# A nanobody interface on a Raf kinase inhibitor-like protein

## The arginine loop and the starting interface

A loop arginine gives this site much of its character: it offers positive charge beside acidic, aromatic and cysteine neighbours, so a binder can approach it in more than one way. The target is a YbhB/YbcL family Raf kinase inhibitor-like protein, and the binder is a nanobody. All structures and outcomes here are computed rather than measured, so experiments could give a different picture of binding.

Target sequence: MNIESSDLGETVPEKFTCDGEDISPSLNWSEAPEQTKSFAILVHDPDAPAGDWIHWMIYNIPKEKTSISQGEVPGEQVNNDFGKKEYRGPCPPSGTHRYFFIVYALDTETLEISDKEDFSKKMQEHSLAKAELISEYGR

Starting binder sequence: QVQLVESGGGLVQSGDSLRLSCTASGRISRFYSIGWYRQAPGKRRELVADIGKGGRTSYADSVKGRFTISRDNTKDTVYLQMNSLKPEDTAVYYCNAFVPADYKLYWGKGTQVTVSS

Predicted starting complex, target first:
Amino acid sequence: MNIESSDLGETVPEKFTCDGEDISPSLNWSEAPEQTKSFAILVHDPDAPAGDWIHWMIYNIPKEKTSISQGEVPGEQVNNDFGKKEYRGPCPPSGTHRYFFIVYALDTETLEISDKEDFSKKMQEHSLAKAELISEYGR
Amino acid sequence: QVQLVESGGGLVQSGDSLRLSCTASGRISRFYSIGWYRQAPGKRRELVADIGKGGRTSYADSVKGRFTISRDNTKDTVYLQMNSLKPEDTAVYYCNAFVPADYKLYWGKGTQVTVSS
């Protein structure tokens, strides 16, 4: 399983960060297992001072969907560590942080997810495959 | 550390308007976001409105078209204009901000809004 983005390179462009429009970047994925019933996306910063910081969680993405456009919301969202059910972009207090963009291929069509702990548990229980893309942002 | 102080709450009638203010002890132009949550008795705290550094606003569906968030960076103050108030809007309203320099969420002590029928 592979993930790529026409928007993300070695660094996250300002457009997709707190210093710009703060919208989600485009993502494309391919080679998901045949048994895949849905997808989920996680964006997180393991380099945050408070520990791992969740920027975006979205699930119940239809199995027919293999890409998302900038700012698209193709599924259901969970409260991130900013307390918002939405994408919030890189905003490191200092230095350069790594931002992980992860797509999960899931063995079930729908889930009900209440919070970030439940999201993590459900990904562990239902994941057939995952792919990750790492992009850095510094201020 | 940042302090957030709400004001403007009170008792009003259904259909009335009210304007809340949240004044920060720091420069709100440097905050990632600042906005309002509310909590009614026996209910979970819910987002009402938020305004980001670049000016992007977000609203709960239940208040869209009735409430407007705005900010004045020169006064380090965020406003919530609440029009066409309903009894369902009765809650304690909390100012909330994310401050990137501290990598932390801050909360005010809240201001009571009561809407009688």

Numbering runs sequentially along each chain and does not follow an antibody scheme. The arginine is Arg88 of the target. Around it lie target residues Asp22, Phe82, Lys84, Glu86 and Cys91, with Trp53, Pro49 and Pro93 forming a more hydrophobic patch.

In the starting model, the binder's Tyr32 in CDR1 packs against Cys18, Asp22, Phe82, Arg88 and Cys91 of the target. In CDR2, binder Asp50 forms salt bridges with Lys84 and Arg88, Lys53 pairs with Asp19, and Arg56 pairs with Glu86. In CDR3, binder Phe98 covers Trp53 and Phe82, while Tyr103 packs on Ala48, Pro49, Trp53 and Pro93. This starting binder is the first reference, and each round is compared with the best design so far.

## From Arg88 to the Trp53 patch

The first round makes one CDR1 mutation, serine 33 to proline. In the reference, Ser33 makes only slight contact with target Arg88. Following serine 33 to proline, this binder is predicted to bind the target less tightly, and the reference stays in place. The model gives no dependable placement for the variant, so its new contacts cannot be described. Proline's rigid ring may disturb the loop, though the contacts cannot confirm this.

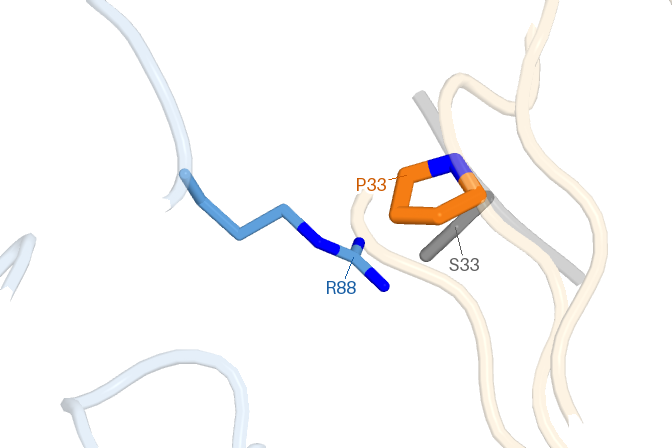
Close-up of serine 33 to proline, with the old side chain in gray, the new one in orange and target residue Arg88 in blue. These views use one predicted model apiece and draw its polar contacts as dashes; some don't hold up in repeat predictions, and the text doesn't count them.

The next round combines lysine 53 to arginine, glycine 54 to arginine and tyrosine 103 to asparagine. In the reference, Lys53 pairs with target Asp19 but sits near the like-charged Arg139, and Gly54 has no steady contact. Tyr103 hydrogen-bonds to Asp45 and packs on Ala48, Pro49, Trp53 and Pro93. The triple-mutation form of the binder is predicted to grip the target less tightly, so the reference does not change. Again no reliable pose emerges. Asparagine lacks the aromatic ring of tyrosine, which may matter at this hydrophobic patch, but the round cannot separate the three mutations.

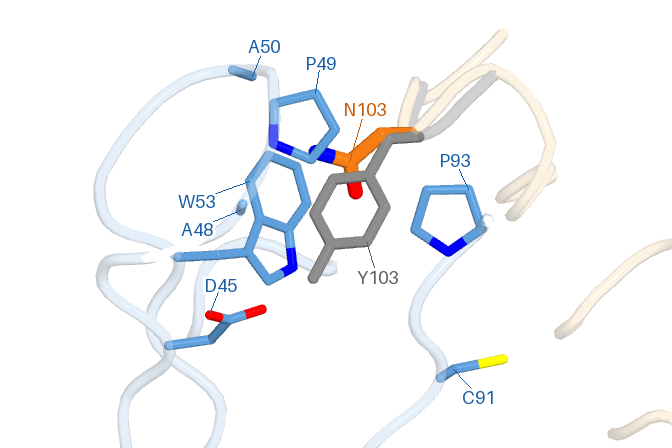
Close-up of tyrosine 103 to asparagine, with target residues Asp45, Ala48, Pro49, Ala50, Trp53, Cys91 and Pro93 drawn.

Leucine 105 to phenylalanine follows, also in CDR3. The original Leu105 packs on target Phe82. Against the reference, leucine 105 to phenylalanine likely wins on binding, and it is carried forward into a new reference. The modelled Phe105 keeps its contact with Phe82 and adds one with Trp53. The larger aromatic side chain probably suits these two aromatic neighbours better.

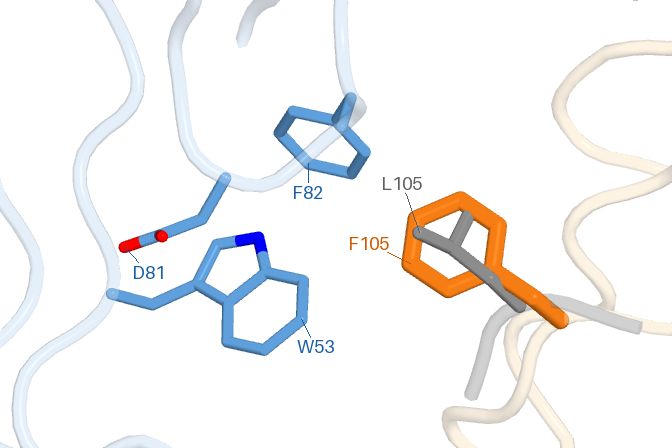
Close-up of leucine 105 to phenylalanine, with target residues Trp53, Asp81 and Phe82 drawn.

Three mutations then enter together: tyrosine 32 to glutamine, serine 33 to tryptophan and tyrosine 103 to arginine. Tyr32 packs on target Cys18, Asp22, Phe82, Arg88 and Cys91 and hydrogen-bonds to Asp22. Ser33 touches Arg88 only lightly, and Tyr103 packs on Ala48, Pro49, Trp53 and Pro93. Upon this triple mutation, the complex is predicted to form far less readily, and the reference is kept. No trustworthy arrangement is available for the new side chains. Two aromatic rings disappear from positions with broad contacts, a plausible contributor, but the shares of the three mutations remain unknown.

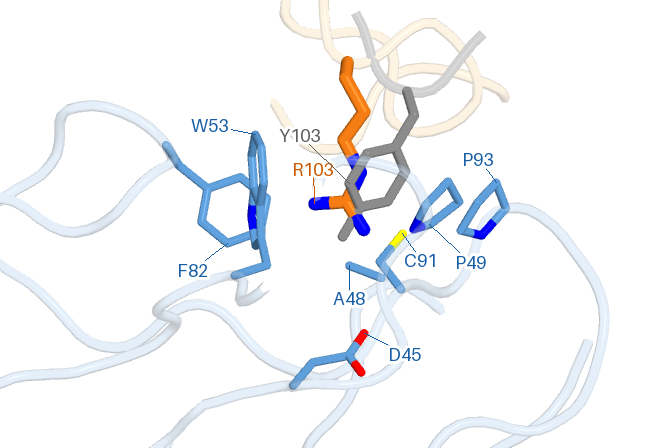
Close-up of tyrosine 103 to arginine, with target residues Asp45, Ala48, Pro49, Trp53, Phe82, Cys91 and Pro93 drawn.

## CDR2 and the acidic loop

Attention moves to CDR2, where glycine 52 to arginine, lysine 53 to arginine and glycine 54 to serine are made together. Gly52 has no steady contact, Lys53 pairs with target Asp19 near Arg139, and Gly54 lies lightly against Gly20. Following these three mutations, this binder is predicted to bind the target far more tightly, and all three are carried forward.

In the model, Arg52 forms salt bridges with target Asp22 and Glu86, hydrogen-bonds to the backbone of Asp22 and Tyr87, and packs on Asp22 and Arg88 despite the like charge of Arg88. Arg53 keeps the pairing with Asp19, still near Arg139, and Ser54 packs on Glu21. Binder Arg56 gives up its salt bridge with Glu86 and its hydrogen bonds to the backbone of Asp22 and Tyr87. Added positive charge beside acidic residues is a likely reason for the gain, though this round does not divide the credit.

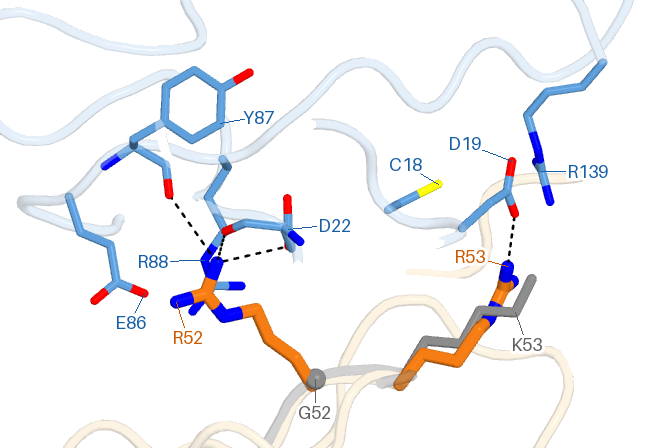
Close-up of glycine 52 to arginine and lysine 53 to arginine, with target residues Cys18, Asp19, Asp22, Glu86, Tyr87, Arg88 and Arg139 drawn.

Arginine 52 to histidine tests the first of those positions alone. The old residue has the contacts just described with Asp22, Glu86, Tyr87 and Arg88. The histidine 52 form of the binder is predicted to grip the target about as tightly, and the reference keeps its arginine. His52 hydrogen-bonds to Asp22 and packs on Asp22 and Arg88, but loses the salt bridges and backbone contacts. Elsewhere, binder Tyr32 gains a hydrogen bond to the backbone of Gly89, Ser33 gains one to Arg88, and Asp50 gains a salt bridge with Lys84. Ser54 loses its packing on Glu21, and Ser58 its hydrogen bond to Glu86. These gains may offset the losses.

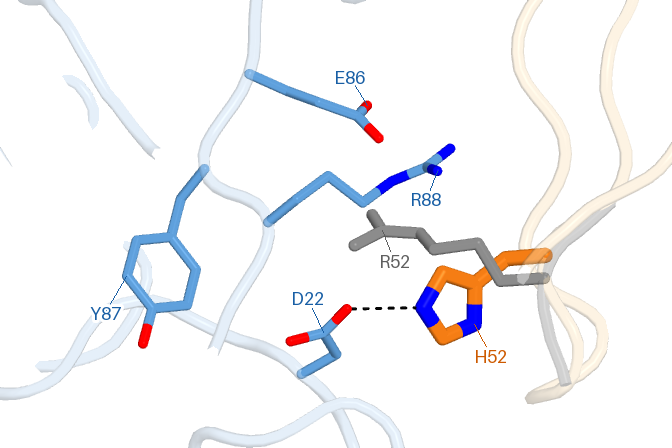
Close-up of arginine 52 to histidine, with target residues Asp22, Glu86, Tyr87 and Arg88 drawn.

## Aromatic contacts in CDR3 and CDR1

Tyrosine 103 to isoleucine is now made alone. Tyr103 packs on target Ala48, Pro49, Trp53 and Pro93. Against the reference, tyrosine 103 to isoleucine likely loses on binding by a large margin, so tyrosine stays. The variant has no well-defined predicted pose. Isoleucine is hydrophobic but has no aromatic ring, which suggests that greasiness alone is not enough here.

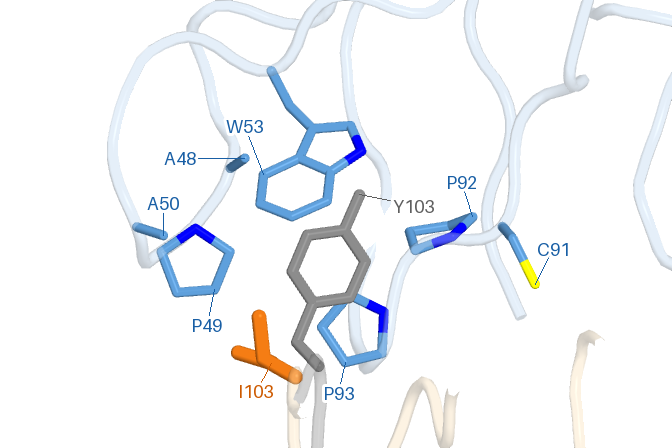
Close-up of tyrosine 103 to isoleucine, with target residues Ala48, Pro49, Ala50, Trp53, Cys91, Pro92 and Pro93 drawn.

In CDR1, tyrosine 32 to leucine replaces a side chain that packs on target Cys18, Asp22, Phe82, Arg88 and Cys91 and hydrogen-bonds to Asp22. Upon tyrosine 32 to leucine, the complex is predicted to form far less readily, and the reference is unchanged. The model is too uncertain to show what leucine touches. Leucine offers neither the aromatic ring nor the hydroxyl group of tyrosine, and losing both probably hurts.

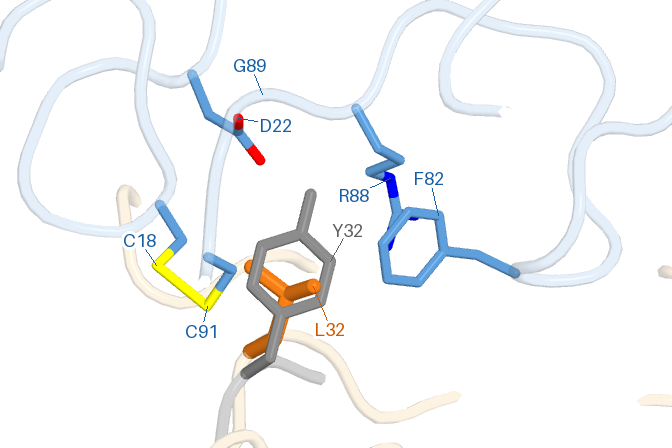
Close-up of tyrosine 32 to leucine, with target residues Cys18, Asp22, Phe82, Arg88, Gly89 and Cys91 drawn.

The following round combines serine 58 to tyrosine, alanine 101 to isoleucine and tyrosine 103 to glutamine. Ser58 hydrogen-bonds to target Glu86, Ala101 grazes Pro93, and Tyr103 has its usual packing around Trp53. Following these three mutations, this binder is predicted to bind the target far less tightly, and none is kept. No firm binding pose comes out of the model. Loss of the ring at position 103 may contribute, but the effects of positions 58 and 101 cannot be read from this combination.

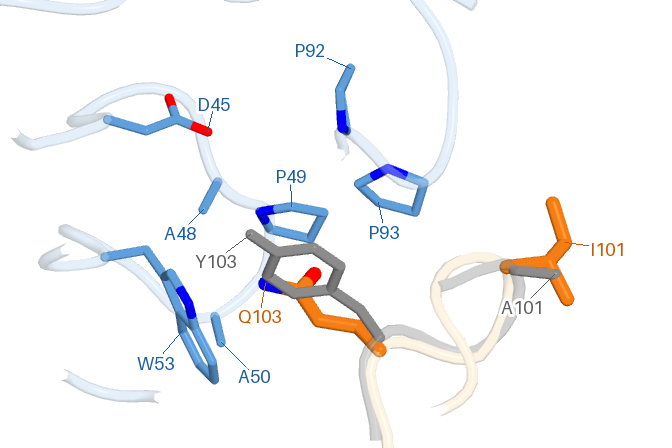
Close-up of tyrosine 103 to glutamine and alanine 101 to isoleucine, with target residues Asp45, Ala48, Pro49, Ala50, Trp53, Pro92 and Pro93 drawn.

Phenylalanine 98 to leucine changes the CDR3 residue that packs on target Trp53 and Phe82. The leucine 98 form of the binder is predicted to grip the target far less tightly, leaving the reference as it was. Its contacts cannot be assigned with confidence. Leucine preserves hydrophobic character but not aromaticity, so the ring itself is probably valuable beside Trp53 and Phe82.

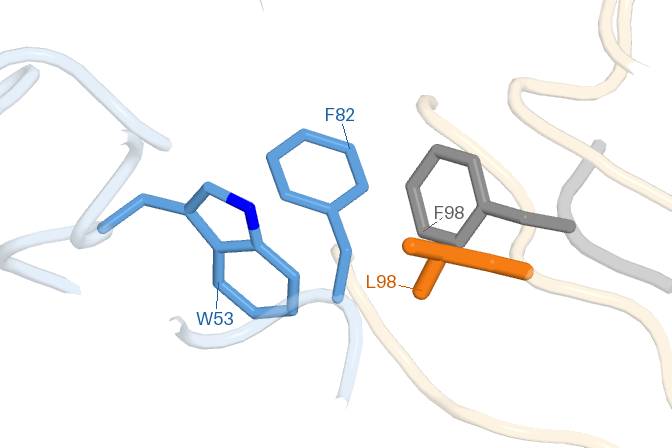
Close-up of phenylalanine 98 to leucine, with target residues Trp53 and Phe82 drawn.

## Lys84, Glu86 and the charged edge

Aspartate 50 to methionine alters a CDR2 residue that packs on target Lys84 and forms a salt bridge with Arg88, although Glu86 brings like charge nearby. Against the reference, aspartate 50 to methionine likely loses on binding, again by a large margin, and aspartate remains. The variant's own pose is unreliable. Methionine has no charge with which to answer Arg88, a probable reason for the loss.

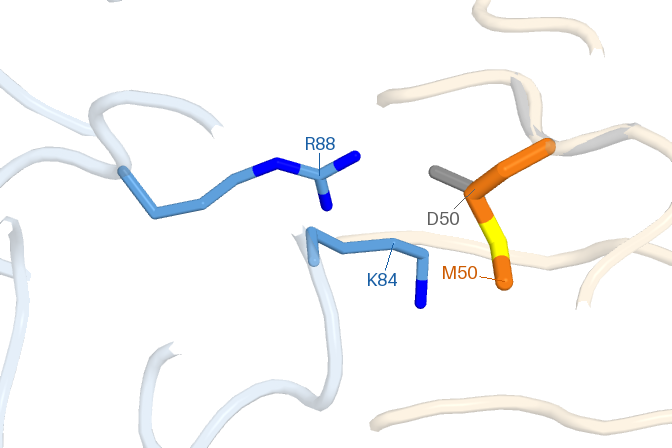
Close-up of aspartate 50 to methionine, with the variant laid onto the earlier design's pose and target residues Lys84 and Arg88 drawn.

Serine 58 to alanine removes the side chain that hydrogen-bonds to target Glu86. Upon serine 58 to alanine, the complex is predicted to form about as readily, and the reference retains serine. Ala58 has only slight contact with Glu86 and Arg88. The lost hydrogen bond therefore seems to contribute little overall.

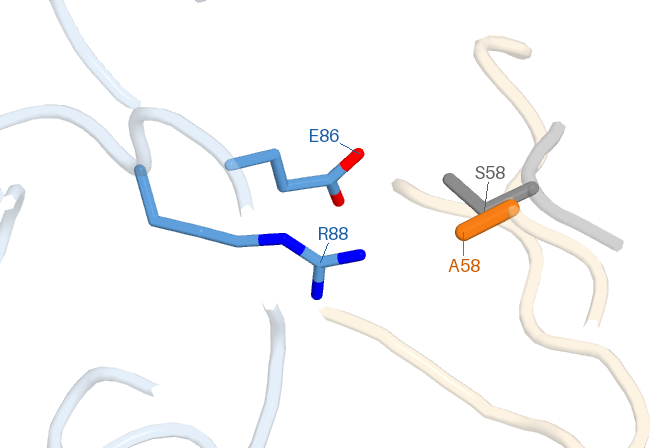
Close-up of serine 58 to alanine, with target residues Glu86 and Arg88 drawn.

Serine 58 to leucine revisits the same position, starting from the same hydrogen bond to Glu86. Following serine 58 to leucine, this binder is predicted to bind the target more tightly, and leucine is carried forward. Leu58 packs on Lys84 and Glu86, and binder Asp50 gains a salt bridge with Lys84. The larger side chain probably helps by covering the carbon-rich parts of these two charged residues.

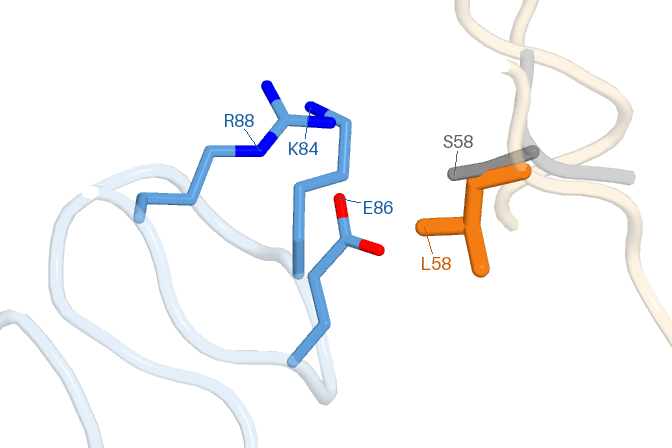
Close-up of serine 58 to leucine, with target residues Lys84, Glu86 and Arg88 drawn.

## Across the three CDR loops

One round spans all three loops: serine 33 to phenylalanine, serine 54 to tyrosine and phenylalanine 98 to glutamine. Ser33 lightly touches target Arg88, Ser54 packs on Glu21, and Phe98 packs on Trp53 and Phe82. The triple-mutation form of the binder is predicted to grip the target far less tightly, and the reference stands.

Here the new contacts are visible. Phe33 packs on Phe82 and Lys84, Tyr54 on Asp19 and Gly20, and Gln98 on Phe82 but no longer on Trp53. Tyr32 gains a hydrogen bond to the backbone of Gly89, while Arg52 loses its hydrogen bonds to the backbone of Asp22 and Tyr87 and Arg56 its packing on Ile23. Swapping an aromatic ring for a polar side chain at position 98 is a plausible cause, but the mutations are not separated.

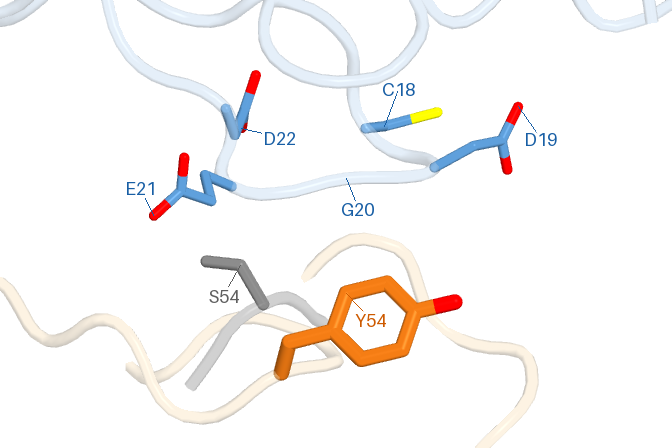
Close-up of serine 54 to tyrosine, with target residues Cys18, Asp19, Gly20, Glu21 and Asp22 drawn.

Lysine 104 to arginine changes a CDR3 residue with no steady target contact. Against the reference, lysine 104 to arginine likely ties on binding, and lysine is retained. Arg104 also lacks a steady contact. Elsewhere, the model loses the Tyr37 hydrogen bond to the backbone of Gly83 and the Asp50 salt bridge with Lys84, so the contacts do not explain the tie. The similar charge of the two side chains is at least consistent with it.

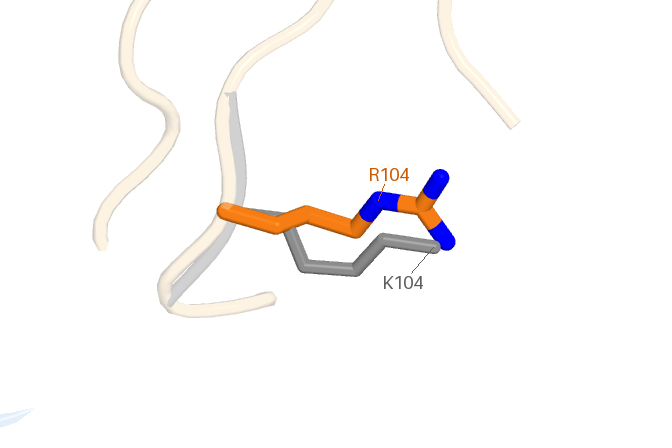
Close-up of lysine 104 to arginine, with no target residue close enough to be drawn.

## The final design

The best design overall is the reference with leucine 105 to phenylalanine, glycine 52 to arginine, lysine 53 to arginine, glycine 54 to serine and serine 58 to leucine. It is predicted to bind far more tightly than the starting binder, and its modelled interface is confident.

Final binder sequence: QVQLVESGGGLVQSGDSLRLSCTASGRISRFYSIGWYRQAPGKRRELVADIRRSGRTLYADSVKGRFTISRDNTKDTVYLQMNSLKPEDTAVYYCNAFVPADYKFYWGKGTQVTVSS

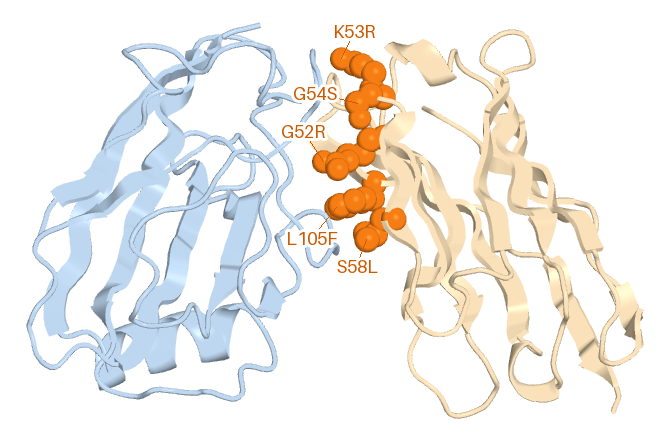
The whole final complex, with the target in pale blue, the binder in pale orange and the side chains that differ from the start as orange spheres.

## What this target wants from a binder

The predictions favor aromatic side chains facing the target's Trp53, Phe82 and proline patch. Binder position 103 favors tyrosine: isoleucine loses alone, while asparagine, arginine and glutamine appear only in losing combinations. Position 98 favors phenylalanine over leucine, with glutamine tested only in company, and position 105 favors phenylalanine over leucine. At position 32, tyrosine is favored over leucine; glutamine's separate effect is unknown.

Charge matters along the other edge. Aspartate at position 50 is favored over methionine, facing target Lys84 and Arg88. Near Asp19, Asp22 and Glu86, the combination of Arg52, Arg53 and Ser54 is favored, but its credit remains shared, and histidine does about as well at position 52. Position 58 favors leucine, while serine and alanine rank about level.

The predictions advise against proline at position 33 and against giving up the aromatic rings at 32, 98 and 103. Larger residues at 33 and 54 appear only in losing combinations, so their own effects remain open. Position 104 appears tolerant of a lysine-to-arginine change.